# A minibinder against a Parcubacteria glycosyltransferase 2-like protein

The target is a glycosyltransferase 2-like domain-containing protein from the Parcubacteria group.

Target sequence: MKETFILLPTYNERENISFLVREIMTRHETIRIVVIDDNSPDGTGSVVRGLMKEIPNLTLLSRTQKQGLGEAYKAGMKHVLADPNVERIITMDADGSHSPEYISTLLSRDADLIIGSRYIKGGSIQNWEPWRYALSYGGNLYAGVLTGIPLKDLTSGFMCFRAEMLRKVDFAKIHASGYAFLIEMKFHIFYTLRGRVTEVPIVFKNRRGGESKISNHIIREGLKTPLRLLLFRIGALYNRLFT

Starting binder sequence: DEDDDDEEYDLDNMTSEEKQQLMKFMLNEVSEELAKEARSSHNGDSHSTFRIPIAAAAVAFGAFFFAAAFRSEQ

Predicted starting complex, target first:
Amino acid sequence: MKETFILLPTYNERENISFLVREIMTRHETIRIVVIDDNSPDGTGSVVRGLMKEIPNLTLLSRTQKQGLGEAYKAGMKHVLADPNVERIITMDADGSHSPEYISTLLSRDADLIIGSRYIKGGSIQNWEPWRYALSYGGNLYAGVLTGIPLKDLTSGFMCFRAEMLRKVDFAKIHASGYAFLIEMKFHIFYTLRGRVTEVPIVFKNRRGGESKISNHIIREGLKTPLRLLLFRIGALYNRLFT
Amino acid sequence: DEDDDDEEYDLDNMTSEEKQQLMKFMLNEVSEELAKEARSSHNGDSHSTFRIPIAAAAVAFGAFFFAAAFRSEQ
Repeated sequence: MKETFILLPTYNERENISFLVREIMTRHETIRIVVIDDNSPDGTGSVVRGLMKEIPNLTLLSRTQKQGLGEAYKAGMKHVLADPNVERIITMDADGSHSPEYISTLLSRDADLIIGSRYIKGGSIQNWEPWRYALSYGGNLYAGVLTGIPLKDLTSGFMCFRAEMLRKVDFAKIHASGYAFLIEMKFHIFYTLRGRVTEVPIVFKNRRGGESKISNHIIREGLKTPLRLLLFRIGALYNRLFT
Repeated sequence: DEDDDDEEYDLDNMTSEEKQQLMKFMLNEVSEELAKEARSSHNGDSHSTFRIPIAAAAVAFGAFFFAAAFRSEQ
């Protein structure tokens, strides 16, 4: 019996979570959903608990404090991987930027990691200021050149993992947060585990409400991580060729 | 430098000054990381011959981002 899980990390998503969960279930009756809520003060957890009374495929993983997106993903992945029947694990933003319509396309690809990508043919971004688009595109180009991963969108959180591949990941070695976490996960699967990676096009929507803020810490990690991964790649190549 | 780490940018509502500040911040961070790696390489690291591709990538990245930021302000 093969299961597909969707991980929805949440912090203050009360207004969005019910609609998103119902849209997923309408399209995919057998998919299991795990909401990982970082102790949202707005009552996101209470809304999810209410939904669980109607939706047996929905579970809530409550965390006692906000520890960042990377730690939420690790917690959700470890939780789901304890189920021996899991075949696929999808990560998806809960803020309305990732449409459930692309879930079937992600599941249709035969690879270890499939990325919902903004920057390949057929992909696009709605309602971003041109400077913001240039910053994101440039950052992804920077990371792609340095890491050598054959993906155009290294910072997308819309991902589909083969569970067998994800079980091989040593989560204790992945310490980065924010965009750096997403880059490091993709690098670990592609380069370290020699997994197959691919992309499918998505239309990415600007988040529904709130602010798109980024801290200097997240920017610093996002810039430094590709450089460190390049050095790792160079060292590994040197050893292969000269030892 | 934790106070600097808590500084945030609202990516949808940045002034021209904030864009320049962010660009300078990113270039400085890449430059510092490259300098750190050069010092490590100078101390006899067997990977010293590979620093050139890193420097070239960082320079190309900085030039690209600067040009894109300058153009969006015109």

Every complex described here is a computed model, and every binding outcome is a prediction drawn from those models rather than a measurement.

## The binder's strand and the loop that follows it

The first variant combines Y9D and V30L, and its predicted affinity is far lower. In the starting design, binder Y9 makes a backbone hydrogen bond with the target's strand at I214 and rests against target I219, while V30, on the binder's second helix, touches target L223. The variant cannot be placed reliably, so its contacts are unknown. Trading an aromatic ring for a short carboxylate beside an isoleucine is a plausible cost, although V30L may contribute. The starting sequence remains the working design.

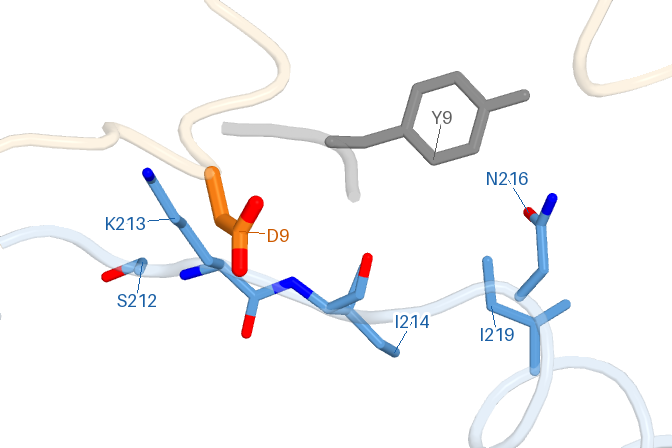
Y9D, overlaid on the earlier design's pose, with the old side chain in gray, the new one in orange and target residues including I214, N216 and I219 in blue. These views use one predicted model apiece and draw its polar contacts as dashes; some don't hold up in repeat predictions, and the text doesn't count them.

Next come M14I, K19A and R51H, which together are predicted to be damaging. Binder M14 and K19 both lie against target W131, K19 also forms a salt bridge with target E129, and R51 has no consistent partner. No dependable pose emerges, but alanine can supply neither lysine's charge nor its long aliphatic stem, which may account for part of the loss.

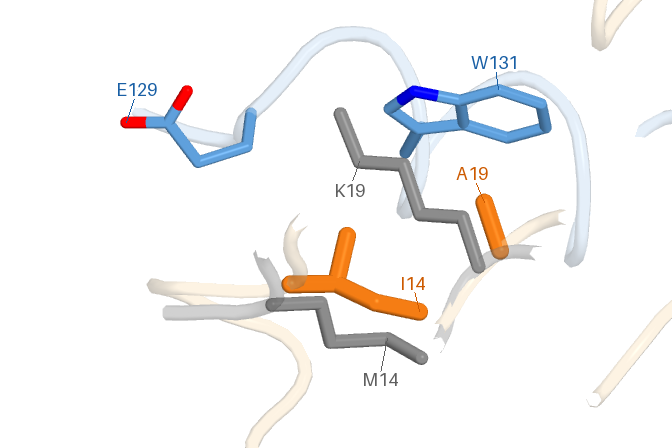
K19A and M14I beside target E129 and W131.

With L11F and I54K, the modelled interaction gets weaker. Binder L11 sits against target R132 and I214 and makes a backbone hydrogen bond with S212. Phenylalanine additionally reaches target L135 and I219, but that bond disappears, as does the one from binder D12 to S212. The ring may be nudging the loop out of position. On the third helix, K54 also gives up a glancing contact with target L231.

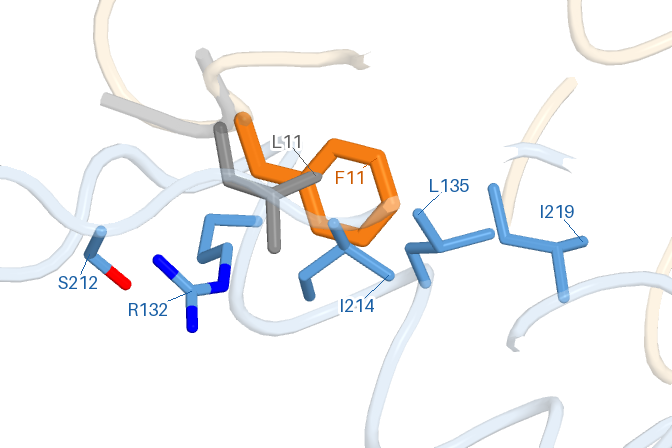
L11F among target R132, L135, S212, I214 and I219.

A variant carrying L11D and F61D is expected to be a much weaker binder. Both changes remove hydrophobic side chains, L11 from beside target R132 and I214, and F61 from target Y142. Aspartate is probably too short and polar to stand in at one or both sites, though there is no trustworthy pose to confirm it.

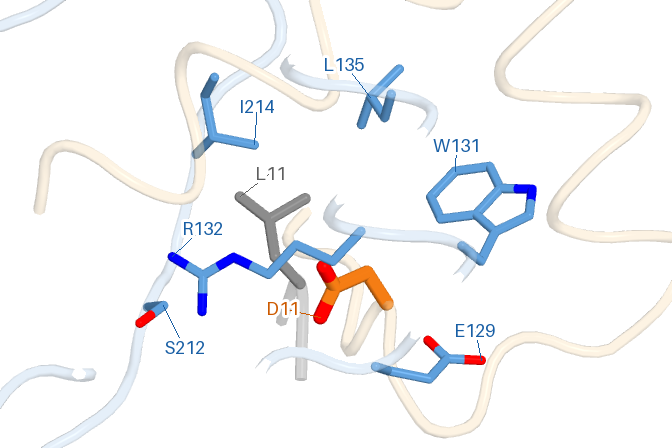
L11D, overlaid on the earlier design's pose, near target R132, L135, S212 and I214.

When Y9S is paired with M14V, predicted affinity decreases sharply. Serine lacks the ring that covers target I219, and valine has less reach than the methionine lying on target W131. The binder's placement is again uncertain. Two small polar replacements for Y9 have now accompanied large losses, suggesting that its side chain matters, though neither was tested alone.

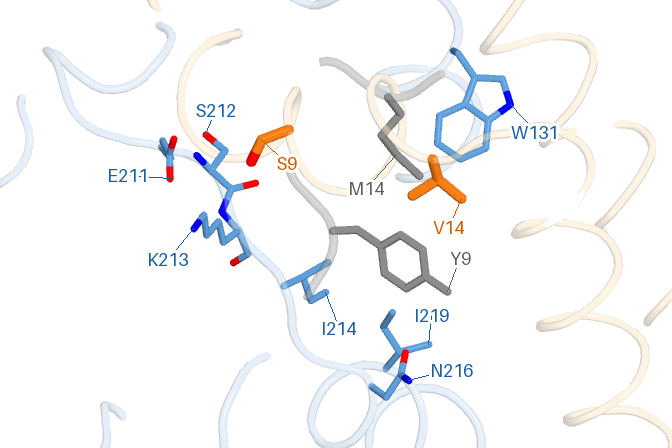
Y9S and M14V, overlaid on the earlier design's pose, with target W131, I214, N216 and I219.

The combination of D12Y, K19D and F61W is predicted to be very damaging. The working design has two salt bridges near its loop, binder D12 to target R132 and binder K19 to target E129. Tyrosine removes the charge from the first, and aspartate would set acid against acid in the second. That is a reasonable explanation, but without a reliable model the effect of a larger ring near target Y142 stays open.

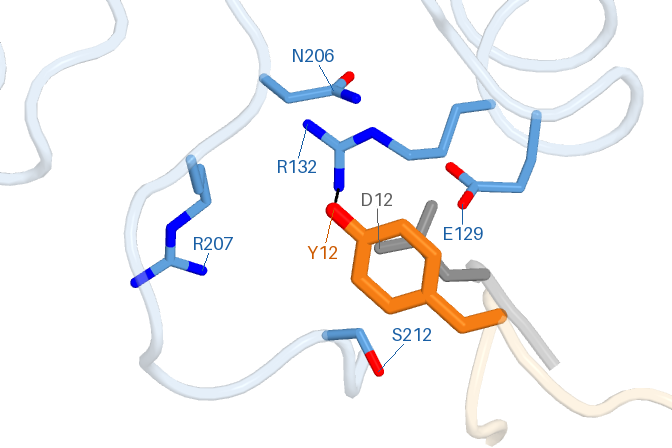
D12Y with target E129, R132, N206, R207 and S212.

## The binder's helices and the target's C-terminal region

With H47Y and A55L, both on the third helix, predicted affinity increases greatly. Neither original residue has a lasting contact, whereas Y47 lies against target G235 and Y238, and L55 meets target L230 and L231. Larger nonpolar surfaces suit this hydrophobic helical face, and a glycine leaves room for a ring to approach.

The pose also shifts. Binder M23 reaches target W131, S46 hydrogen-bonds to target Y238 and F50 picks up target L237, while F64 leaves target G138. The contributions of the two changes cannot be separated, and both enter the working design.

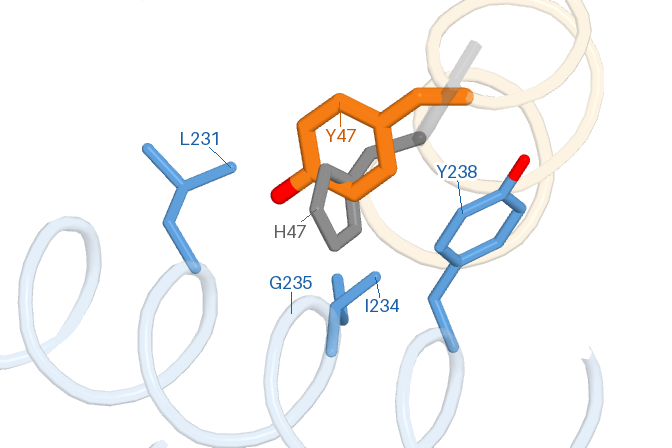
H47Y beside target L231, I234, G235 and Y238.

Adding E37M, A67L and F70L to that design lowers predicted affinity. M37 keeps the contact with target L231 and adds L227 and R228, while position 67 stays out of the interface. However, L70 loses the contacts that F70 has with target W131, A134 and L135, and binder S46 loses its bond to target Y238. Binder F50 and L55 each shed a contact too, so the third helix seems less well seated, with no single change clearly responsible.

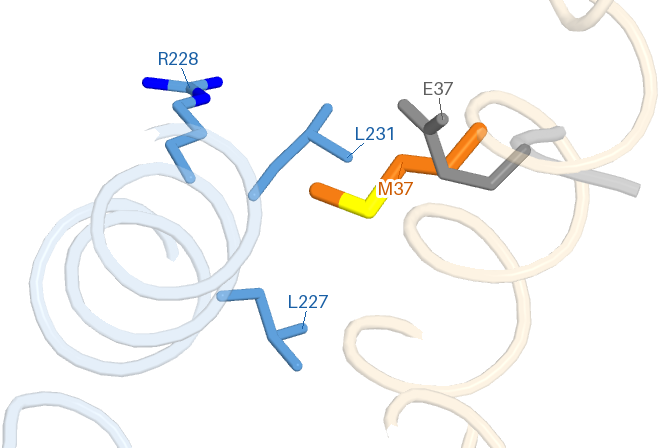
E37M alongside target L227, R228 and L231.

For D12T, M23V and V30F, the modelled interaction gets much weaker. T12 hydrogen-bonds to the backbone of target S212 but cannot keep the salt bridge with R132, and V23 no longer reaches target W131. F30 adds target Y142 and L227 to its contact with L223, yet binder L55 and A58 come away from target L230. The new packing apparently fails to repay these scattered losses.

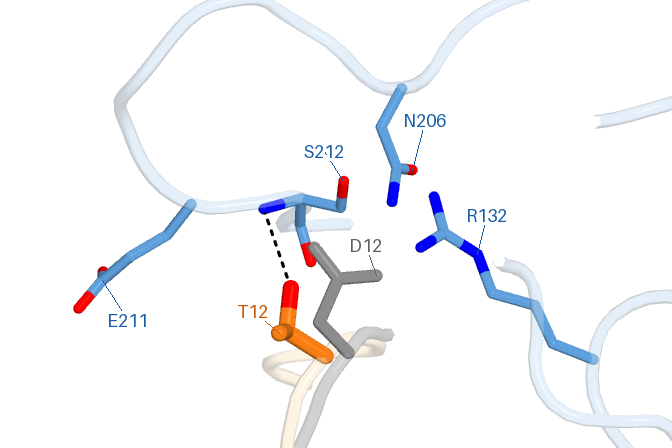
D12T with target R132, N206, E211 and S212.

The variant with F25W, L55Y and V59I is expected to be a weaker binder. W25 keeps phenylalanine's target partners, N216, I219 and R220, but Y55 loses target L230 and L231, and I59 loses valine's marginal contacts. The binder shifts, breaking the hydrogen bonds from its D4 and E7 to target N216 and the salt bridge from D5 to target R220. Tyrosine may fit the leucine patch poorly, although the other changes could also drive the movement.

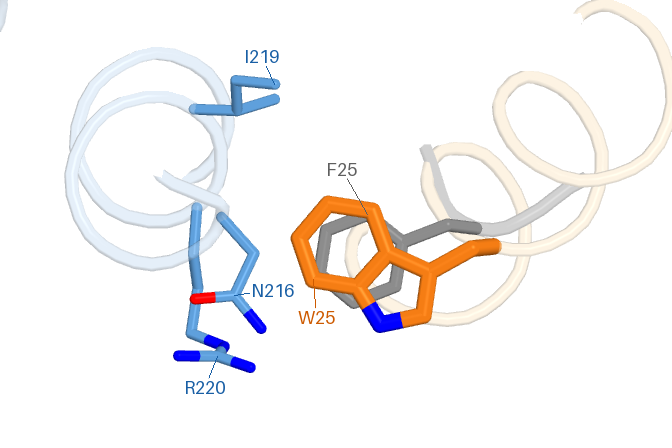
F25W beside target N216, I219 and R220.

## The loop at target R132 and the length of the third helix

L11D returns, this time with S46D, and predicted affinity is far lower. The complex is too uncertain to read contacts from. As before, aspartate lacks the length to replace leucine against target R132 and I214, and S46D removes the serine that bonds to target Y238. A second large loss involving L11D casts suspicion on it without isolating it.

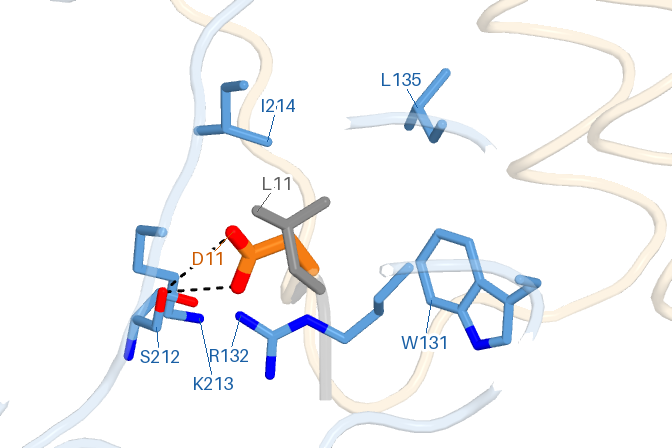
L11D near target W131, R132, S212 and I214.

Taken together, L11M, F61K and E73M are predicted to be advantageous. M11 preserves leucine's contacts with target R132 and I214 and the backbone bond to S212, and now also nestles against that serine. F61 only grazes target V145 in the current pose, whereas K61 rests on it, presumably through its aliphatic stem. M73 touches target Y133 and A134 just as glutamate does, and an uncharged side chain may suit them better. Any of these could supply the gain, and all three join the working design.

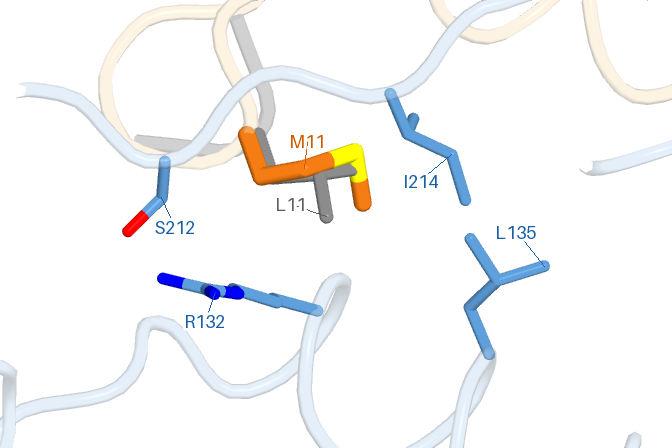
L11M among target R132, L135, S212 and I214.

With M11E, R51V and A69T, predicted affinity decreases steeply. The contacts do not explain this well. E11 keeps methionine's partners and adds a salt bridge to target R132 and a hydrogen bond to S212. V51 settles on target I234, which arginine only brushes, and T69 extends from target Y137 to A134 and G138. The one clear loss is the bond from binder D12 to target S212.

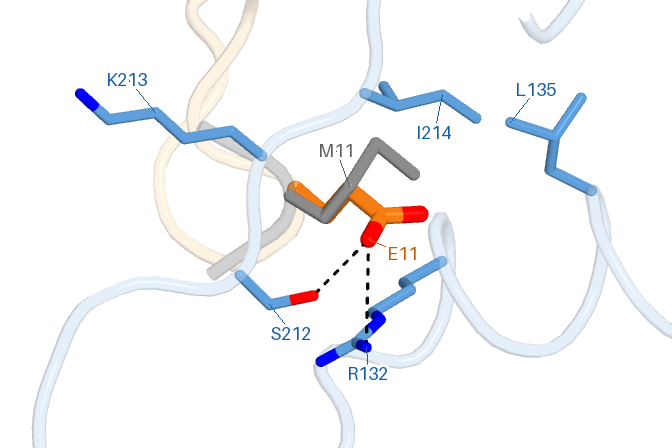
M11E with target R132, L135, S212, K213 and I214.

Introducing M14I, I54W and V59F makes the modelled interaction much weaker. I14 still touches target W131, and F59 firms up faint contacts with target L146 and L227. But W54 loses target I234, as does binder F50, while S46 and M23 let go of target Y238 and W131 respectively. Two new aromatic side chains may be more bulk than this face of the third helix can accommodate.

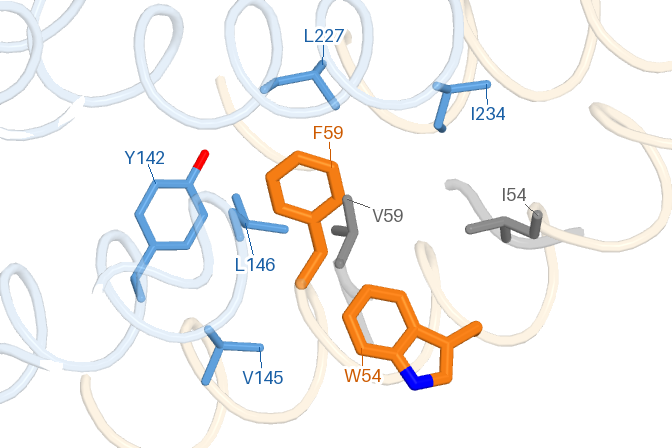
V59F and I54W with target Y142, V145, L146, L227 and I234.

## The strand's edge and the far end of the third helix

The pair E7I and A69T is predicted to be tolerated, leaving affinity about the same. Binder position 7 bonds to target N216 through its backbone, which isoleucine does as readily as glutamate. T69 again adds target A134 and G138 to Y137, here with a hydrogen bond to the A134 backbone, while binder E8 slips off target K213. Neither change is carried forward.

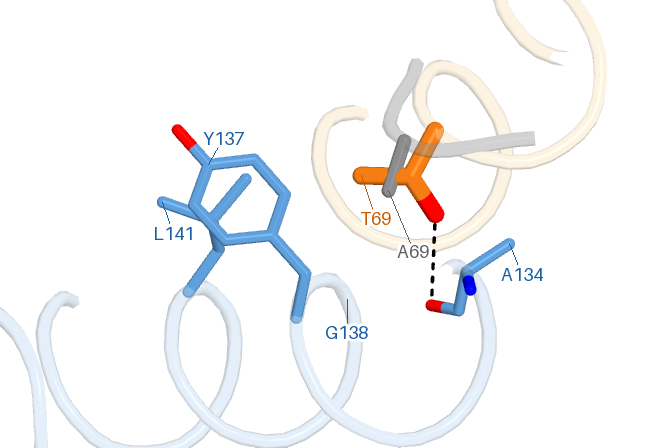
A69T beside target A134, Y137, G138 and L141.

Combining E7I, M11E and F70L leaves predicted affinity essentially unchanged. I7 keeps its backbone bond, and E11 again pairs with target R132 and bonds to S212 as binder D12 releases that serine. Unlike in the earlier F70L variant, leucine retains target W131, A134 and L135. The working design stays as it is.

Since M11E and A69T are each tolerated in other company, their large loss alongside R51V points to that change or to the particular combination. Glutamate also shows that position 11 can accept a negative charge, so aspartate's difficulty may be its shorter reach.

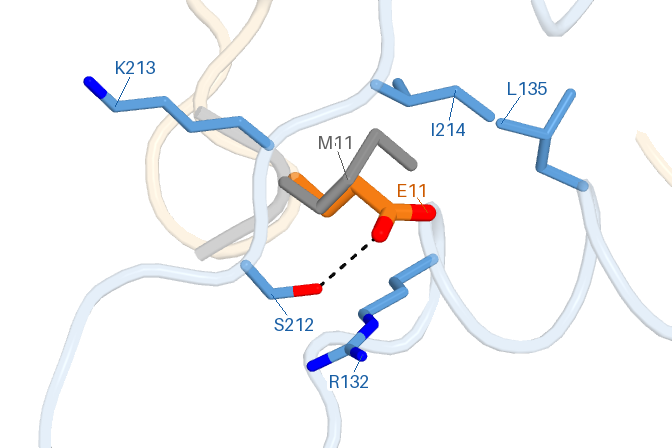
M11E near target R132, S212 and I214.

A variant with E8R, E37N and F66I is expected to be a far weaker binder. Binder E8 lies along target K213 and S215, whereas R8 merely skims I214, perhaps repelled by the lysine. N37 retains only a faint contact with target L231. I66 moves to target Y142, abandoning L135, G138 and G139, a glycine-rich patch that probably suits a flat ring. All three sites lose packing, so the cost may be shared.

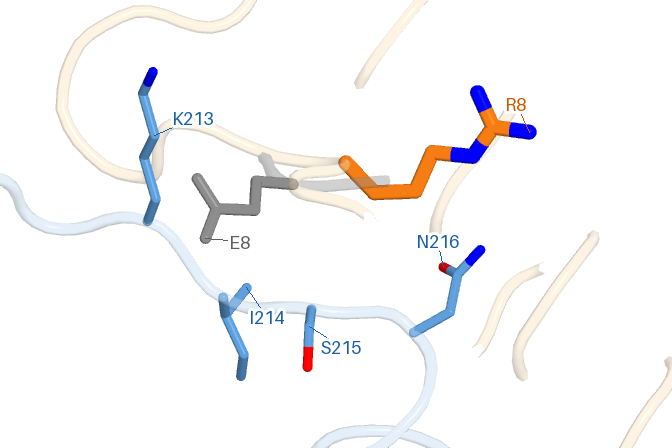
E8R alongside target K213, I214, S215 and N216.

## The whole interface

The best design carries L11M, H47Y, A55L, F61K and E73M. Its predicted affinity is far higher than that of the starting design, and its interface is modelled with confidence.

Final binder sequence: DEDDDDEEYDMDNMTSEEKQQLMKFMLNEVSEELAKEARSSHNGDSYSTFRIPILAAAVAKGAFFFAAAFRSMQ

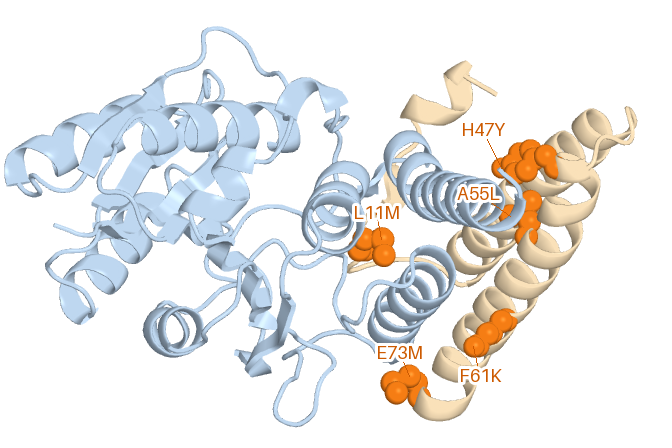
The final complex, with the target in pale blue, the binder in pale orange and the side chains that differ from the start as orange spheres.

The predictions favor a binder that pairs its backbone with target S212, I214 and N216 and covers the neighbouring helices with nonpolar side chains. Because changes always came in groups, the preferences at single positions are inferences. Along the binder's strand and loop, they are glutamate at 8, an aromatic ring at 9 and a fairly long, nonaromatic residue such as methionine at 11. Binder M14, K19, L22, M23 and F70 gather around target W131. Complementary charges border this packing, with binder D12 facing target R132, K19 facing E129, D5 and E29 facing R220, and E33 facing K224.

The largest predicted gain comes from covering the target's hydrophobic surface between L230 and Y238, with tyrosine at binder position 47 and leucine at 55 working alongside S46, F50 and I54. Further along that helix, the models favor a flat ring at 66, a hydrophobic residue at 70, and the lysine at 61 and methionine at 73 that arrived with M11.

The predictions disfavor variants with small polar residues at binder position 9, aspartate or phenylalanine at 11, lost or reversed charges at 8, 12 and 19, or large aromatics at 54 and 55. Replacing R51 also deserves caution, despite its sparse contacts. Added contacts alone do not ensure higher predicted affinity, and they seem most useful when the strand stays paired and the third helix stays seated.